# Editing a minibinder against a cyclic nucleotide-binding domain

The target is a cyclic nucleotide-binding domain-containing protein from Bacteroidota.

Target sequence: MKRVLFFLGQLNDRDVEWMIHNGNKLELPAGYTLINKGECIDSLFIVLSGQLSVFSDSNNRDAIAKLEAGEIVGEMSFLESRPPSVSVVVTLPSVVYQISRDTISARMAENPEFRSNFYYALALFLSNRLRKTTDQLGYGNPEEEDLIDTNILDGVAQAGSRFGQILHRFSEV

Starting binder: EEDEEDEEDEEEEREEEILIYLEDSMRSLMALAELMAEDGIPPEIREVLLEDYLEAMEVIKRVEEEARS

Folding the sequences together gives this model.
């Protein structure tokens, strides 16, 4: 939940409007494999509702992470042009928002403000993922997420209110 | 007992899988930081990113040391 707040909350209204007009909403059933380990992907996905699970092997035995509304999928291939090291499978019926890598790249090339906001949002998302993952190893504390610098905390609070508004607009309520 | 040993082996396997995921995430963050270098990273955000990255590195070292013992 909070990780989505970092990403979407850093995008201004113009950036959000652009994303809404340049992607596709997908309804995915439980059991659908969104990301296959080792297969490069050409899109970024934002979870709008439901639940997806991350697996390090193809037999999907035990999830190493769960992804819920507002979380992002596909950022590793987007950033590094390397195949994903994990599979991502829909575990509860879900709705995701898809925007192609080429579409995002074209926007970043023509709009430096969007590029800065987008990269900054991804950085906060990835940083939060590091904290969540270290917590799974027994060294993190989810409550320590509230110990972020006051400037970051202001962005988190703002992003929380803004996330609800953005998610509503993507979902066509 | 064998049940306890089997459970410990499965936990170590899952731990290794999570470590790989953590390392991949750290690599992505470093790649992103390089992309942002031209635009500049605000100092307060840079400190948060660095703190989280270094903490993840320390966790990896501790897990690997404990696995060796």
């Amino acid at each position: 939940m909070k990780r989505v707040l970092f990403f979407l909350g850093q995008l201004n209204d113009r950036d959000v409007e652009w994303m809404i007009h340049n992607g596709n909403k997908l309804e995915l059933p439980a059991g659908y494999t969104l990301i296959n380990k080792g297969e490069c992907i050409d899109s970024l996905f934002i979870v709008l509702s439901g639940q997806l699970s991350v697996f390090s092997d193809s037999n999907n035995r035990d999830a190493i992470a769960k992804l819920e509304a507002g979380e992002i999928v596909g950022e590793m291939s987007f950033l590094e042009s390397r195949p994903p090291s994990v599979s991502v499978v829909v575990t509860l019926p879900s709705v995701v928002y898809q925007i192609s890598r080429d579409t995002i790249s074209a926007r970043m090339a023509e709009n430096p403000e969007f590029r800065s906001n987008f990269y900054y949002a991804l950085a906060l998302f990835l940083s939060n993922r590091l904290r969540k993952t270290t917590d799974q190893l027994g060294y993190g504390n989810p409550e320590e997420e509230d110990l972020i610098d006051t400037n970051i905390l202001d962005g988190v609070a703002q992003a929380g209110s803004r996330f609800g508004q953005i998610l509503h607009r993507f979902s066509e309520v | 007992e064998e049940d306890e040993e089997d459970e410990e082996d499965e936990e170590e396997e899952r731990e290794e899988e999570i470590l790989i995921y953590l390392e991949d995430s750290m690599r992505s963050l470093m790649a992103l930081a390089e992309l942002m270098a031209e635009d500049g990273i605000p100092p307060e955000i840079r400190e948060v990113l660095l703190e989280d990255y270094l903490e993840a590195m320390e966790v990896i070292k501790r897990v690997e040391e404990e696995a060796r013992s």

All structures and outcomes here are computed predictions, with no experimental confirmation.

1. What do the binder edits D39P and V59L do together? They are predicted to impair binding sharply. D39, in the first helix, forms a salt bridge with target R115, while V59, in the second, rests against target T134, L137 and Y139. Proline removes the charge and may distort the helix, but the variant cannot be placed reliably and neither edit is isolated.

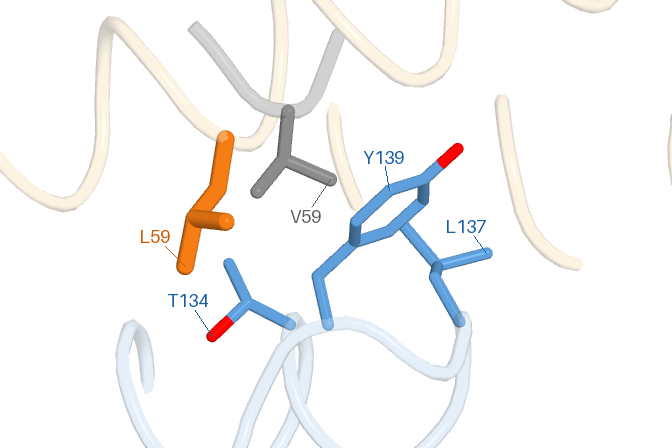
V59L, overlaid on the earlier design's pose near target T134, L137 and Y139, with the old side chain gray, the new one orange and target residues blue. In every panel, a dashed line is a polar contact in that particular model; the text follows the consensus of the predictions, so the two can differ.

2. How does E66L, late in the second helix, fare? It scores below the parent sequence, which is still the starting binder. Leucine cannot reproduce the glutamate's hydrogen bond to target Y139, but with no dependable pose the cause remains uncertain.

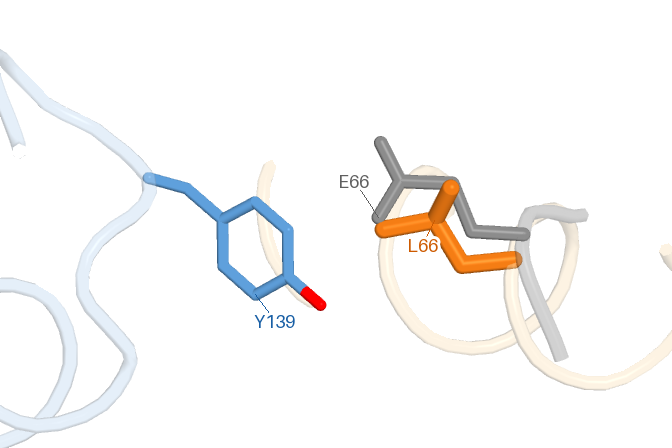
E66L beside target Y139.

3. What follows from S28Q in the first helix and P42H in the connecting loop? Computed binding goes up greatly, and this variant becomes the parent sequence. Serine hydrogen-bonds to target E80 and touches L126. The longer glutamine hydrogen-bonds to both E80 and R129 and lies against M76. Where proline has no steady contact, histidine hydrogen-bonds to target S116 and meets Y120. Binder R27 also gains a salt bridge with target E80. Either edit, or both, could account for the gain.

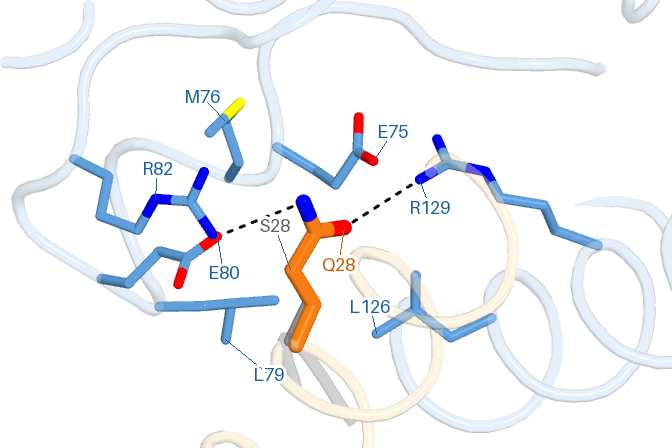
S28Q among target residues including M76, E80, L126 and R129.

4. What about A31L, in the first helix? Computed binding holds steady, and the edit is not kept. Alanine already touches target L79, and leucine adds only the charged E80, probably a poor partner for a hydrocarbon side chain.

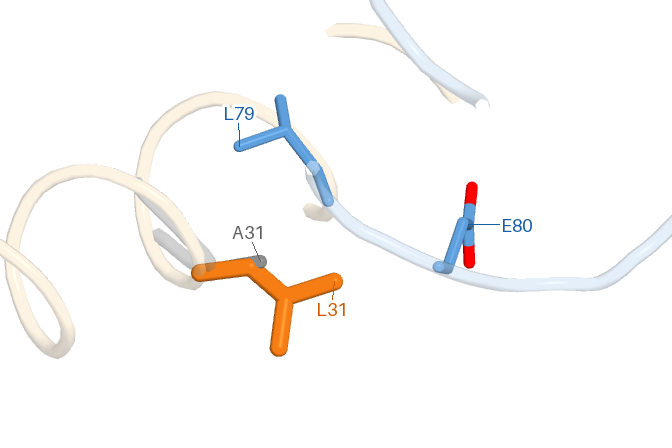
A31L beside target L79 and E80.

5. How do I18Y and V59A fare as a pair? They score far below the parent sequence. Binder I18 sits against target I64, Q136 and L137, and V59 against T134 and L137. Tyrosine might crowd one site and alanine underfill the other, but the variant has no trustworthy pose to support either explanation.

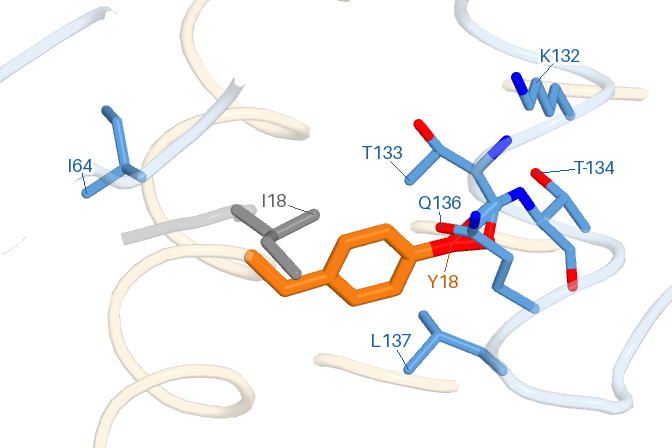
I18Y among target residues including I64, Q136 and L137.

6. What does I45M do in the second helix? It is predicted to improve binding and joins the parent sequence. Isoleucine touches only target Y120, whereas methionine also reaches A123 and L124. Its longer, flexible side chain probably covers this hydrophobic patch more fully.

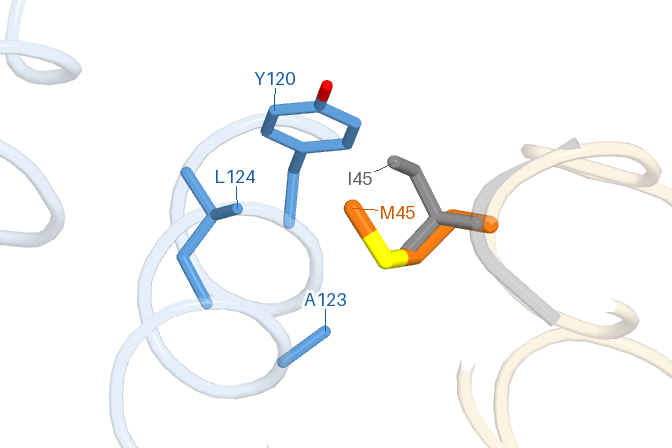
I45M with target Y120, A123 and L124.

7. What happens with E17A and L35I, both in the first helix? The variant scores level with the parent sequence and is set aside. Alanine gives up the hydrogen bond to target S56 and only grazes S56 and I64, while isoleucine keeps leucine's contact with target Y119. Unless the edits offset each other, that hydrogen bond contributes little.

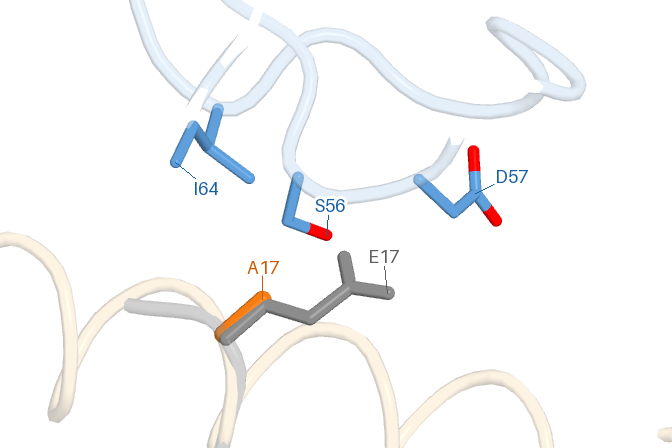
E17A near target S56, D57 and I64.

8. And R27F with V63T? Computed binding goes down. Binder R27 lies near the like-charged target R82 but forms a salt bridge with E80, which phenylalanine can only rest against. In the second helix, V63 contacts target L137 and Y139, whereas the more polar threonine just brushes L137. Binder Q28 also loses its hydrogen bond to target E80. Any of these losses could contribute.

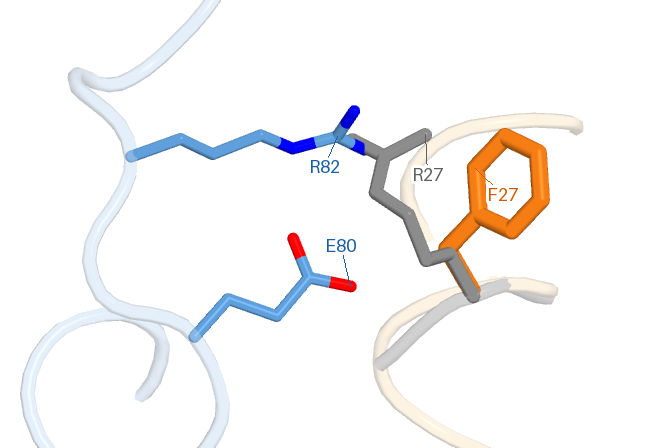
R27F beside target E80 and R82.

9. What is the effect of L32F, in the first helix? It is predicted to impair binding severely. Leucine nestles among target L79, Y119, L122, A123 and L126, and phenylalanine keeps all but L79. Hydrogen bonds from binder E17 to target S56 and from binder Q28 to target E80 also disappear, suggesting that the larger, rigid ring shifts the helix.

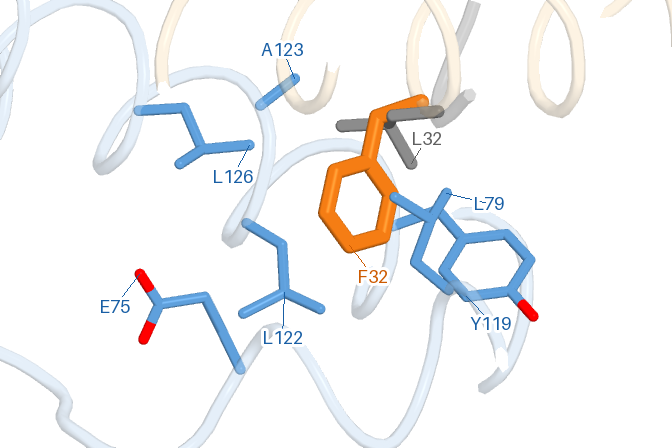
L32F among target residues including L79, Y119, L122, A123 and L126.

10. How do the first-helix edits E15K and S25T compare with the parent sequence? They score about the same and are not adopted. Lysine turns a glancing contact with target L137 into a fuller one, as threonine does with target R129 and L130. Binder V59 meanwhile loses target L137, so the gains may be offset.

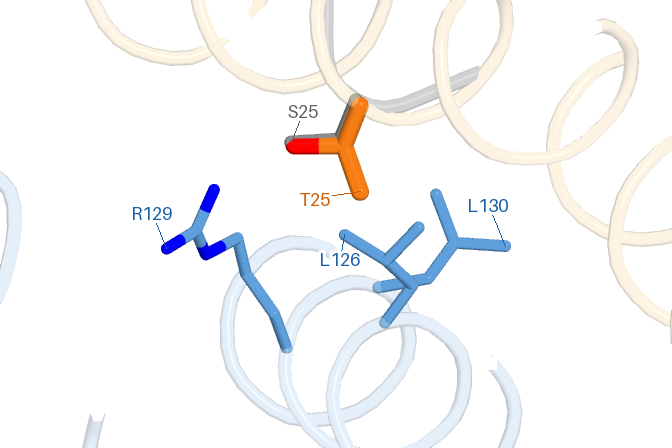
S25T near target L126, R129 and L130.

11. What comes of E17Q with M36Q? Computed binding drops steeply, and the variant's placement is uncertain. In the parent sequence, E17 hydrogen-bonds to target S56 and M36 lies against target Y119. Since variant 7 tolerates losing E17, suspicion falls on trading the hydrophobic methionine for a polar amide, though that edit is not tested alone.

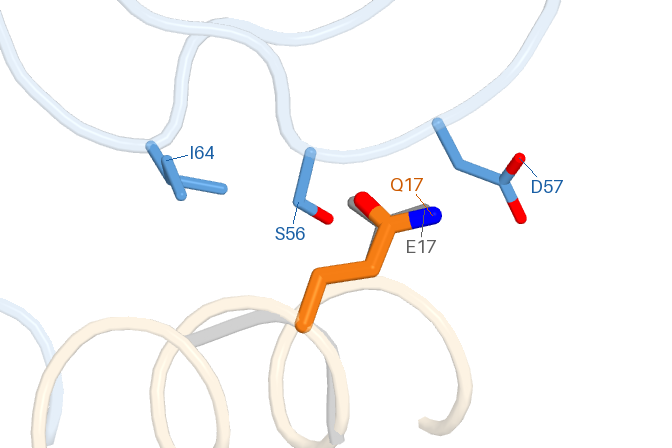
E17Q near target S56, D57 and I64.

12. What does L29R do in the first helix? It scores far below the parent sequence. Arginine retains leucine's contact with target L130, and adds contact with L126 and a hydrogen bond to its backbone. However, binder I18, L22 and Q28 lose their links to target Q136, T134 and R129, respectively. A long, charged side chain between the target's leucines probably unsettles the surrounding interface.

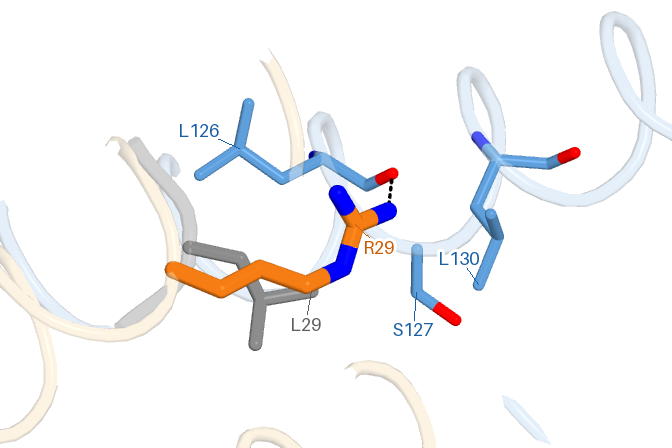
L29R beside target L126, S127 and L130.

13. How does E66M fare? Computed binding is essentially unchanged, so E66 stays. Methionine merely skims target Y139, suggesting that the glutamate's hydrogen bond is dispensable here. The contacts do not explain why leucine does worse in variant 2, although that edit is made in a different parent sequence.

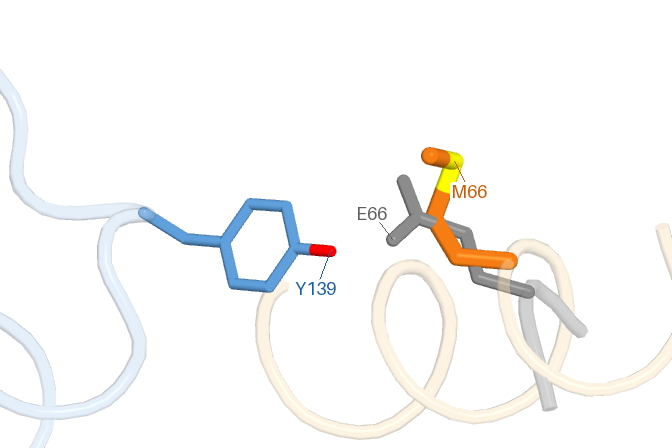
E66M beside target Y139.

14. What about E17D? It scores on a par with the parent sequence and is not carried forward. The shorter aspartate preserves the hydrogen bond to target S56 and sits near the like-charged D57 at no evident cost, consistent with a tolerant position.

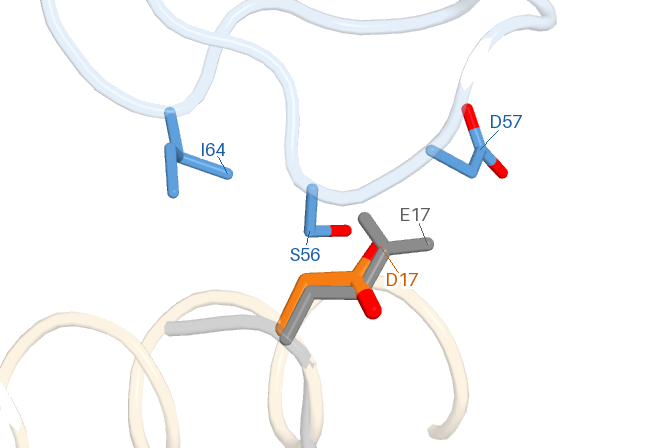
E17D near target S56, D57 and I64.

15. What results from I18A with Y53V? The pair is predicted to impair binding heavily. Alanine keeps isoleucine's contact with target L137 but loses Q136. In the second helix, tyrosine and valine alike have only marginal contact with target L130. Binder R14 and Q28 also lose hydrogen bonds to the target. Removing bulk may loosen the interface or the binder's own fold, and the edits' effects cannot be separated.

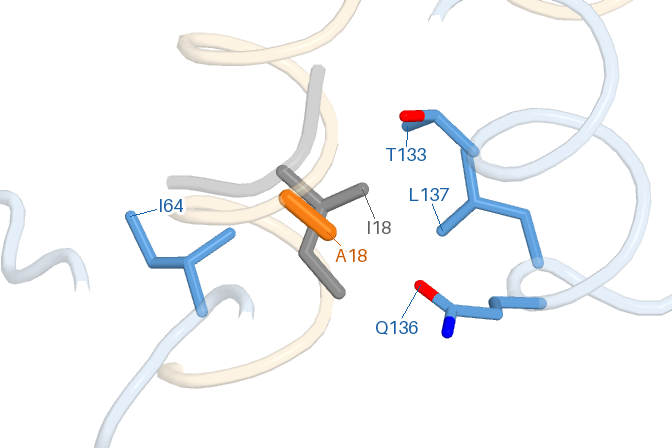
I18A among target I64, T133, Q136 and L137.

16. How does R14L, in the first helix, perform? Computed binding stays about level, and the edit is dropped. Arginine hydrogen-bonds to target Q136 and the backbone of A63, while leucine simply leans on target D62. Those bonds appear replaceable, perhaps because water competes for the same partners.

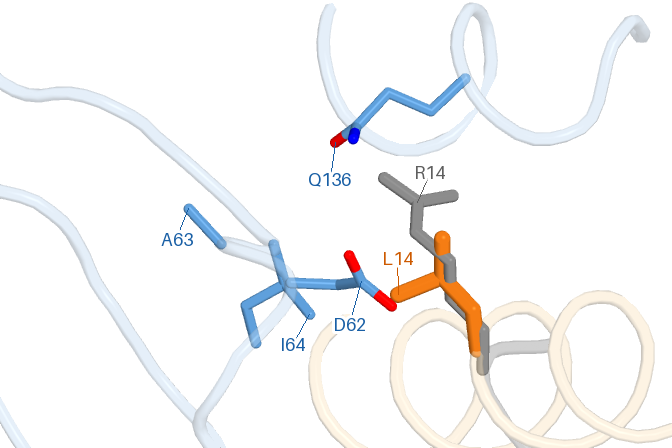
R14L near target D62, A63, I64 and Q136.

17. What does L29A do? It scores much like the parent sequence, which is retained. Alanine scarcely reaches target L126 and L130, but binder Q28 and L49 gain contact with target L126, and binder S25 with target R129, possibly compensating. Taken with variant 12, this suggests that the site accepts a smaller side chain more readily than a long, charged one.

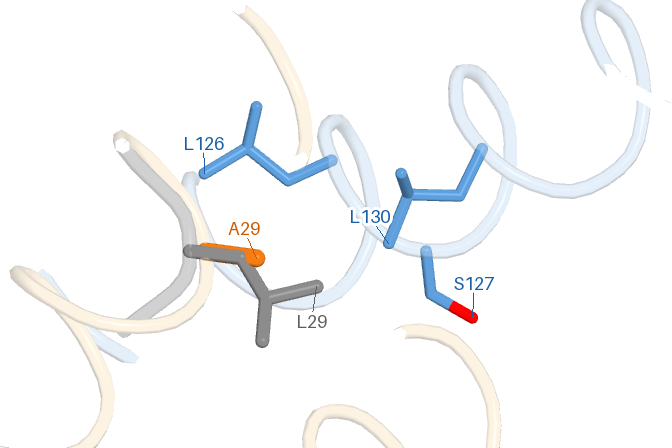
L29A beside target L126, S127 and L130.

The best design carries S28Q, P42H and I45M. It scores far above the starting binder, and its interface is predicted with confidence.

Final binder: EEDEEDEEDEEEEREEEILIYLEDSMRQLMALAELMAEDGIHPEMREVLLEDYLEAMEVIKRVEEEARS

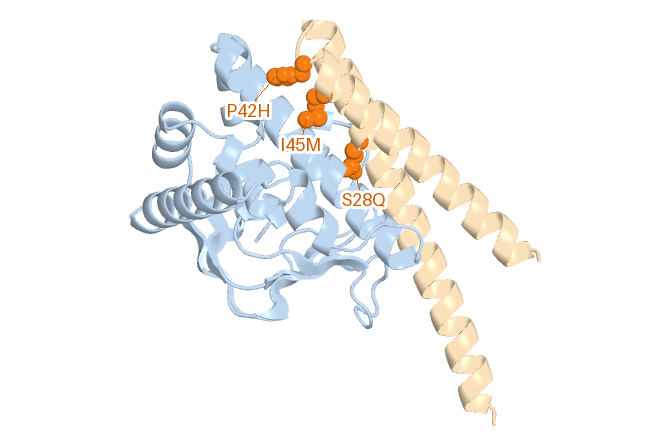
The final complex, with the target pale blue, the binder pale orange and side chains that differ from the start as orange spheres.

The predictions favor a binder that covers the target's helical surface with well-fitted hydrophobic side chains. The clearest cases are leucine at binder position 32, between target L79 and L126, and methionine at 45, across target Y120, A123 and L124. Paired edits tentatively support keeping binder I18, V59 and V63 around target L137, and binder M36 against target Y119.

The favored polar residues are glutamine at binder position 28, bridging target E80 and R129, and histidine at 42, reaching target S116, though their benefit is seen only jointly. Binder R27 and D39 supply opposite charges for target E80 and R115, but their individual value is unresolved. Binder positions 14, 17 and 31 appear more forgiving.

The predictions argue against phenylalanine at binder position 32, arginine at 29 and, less certainly, leucine at 66. They favor added contacts that leave the neighboring interactions intact.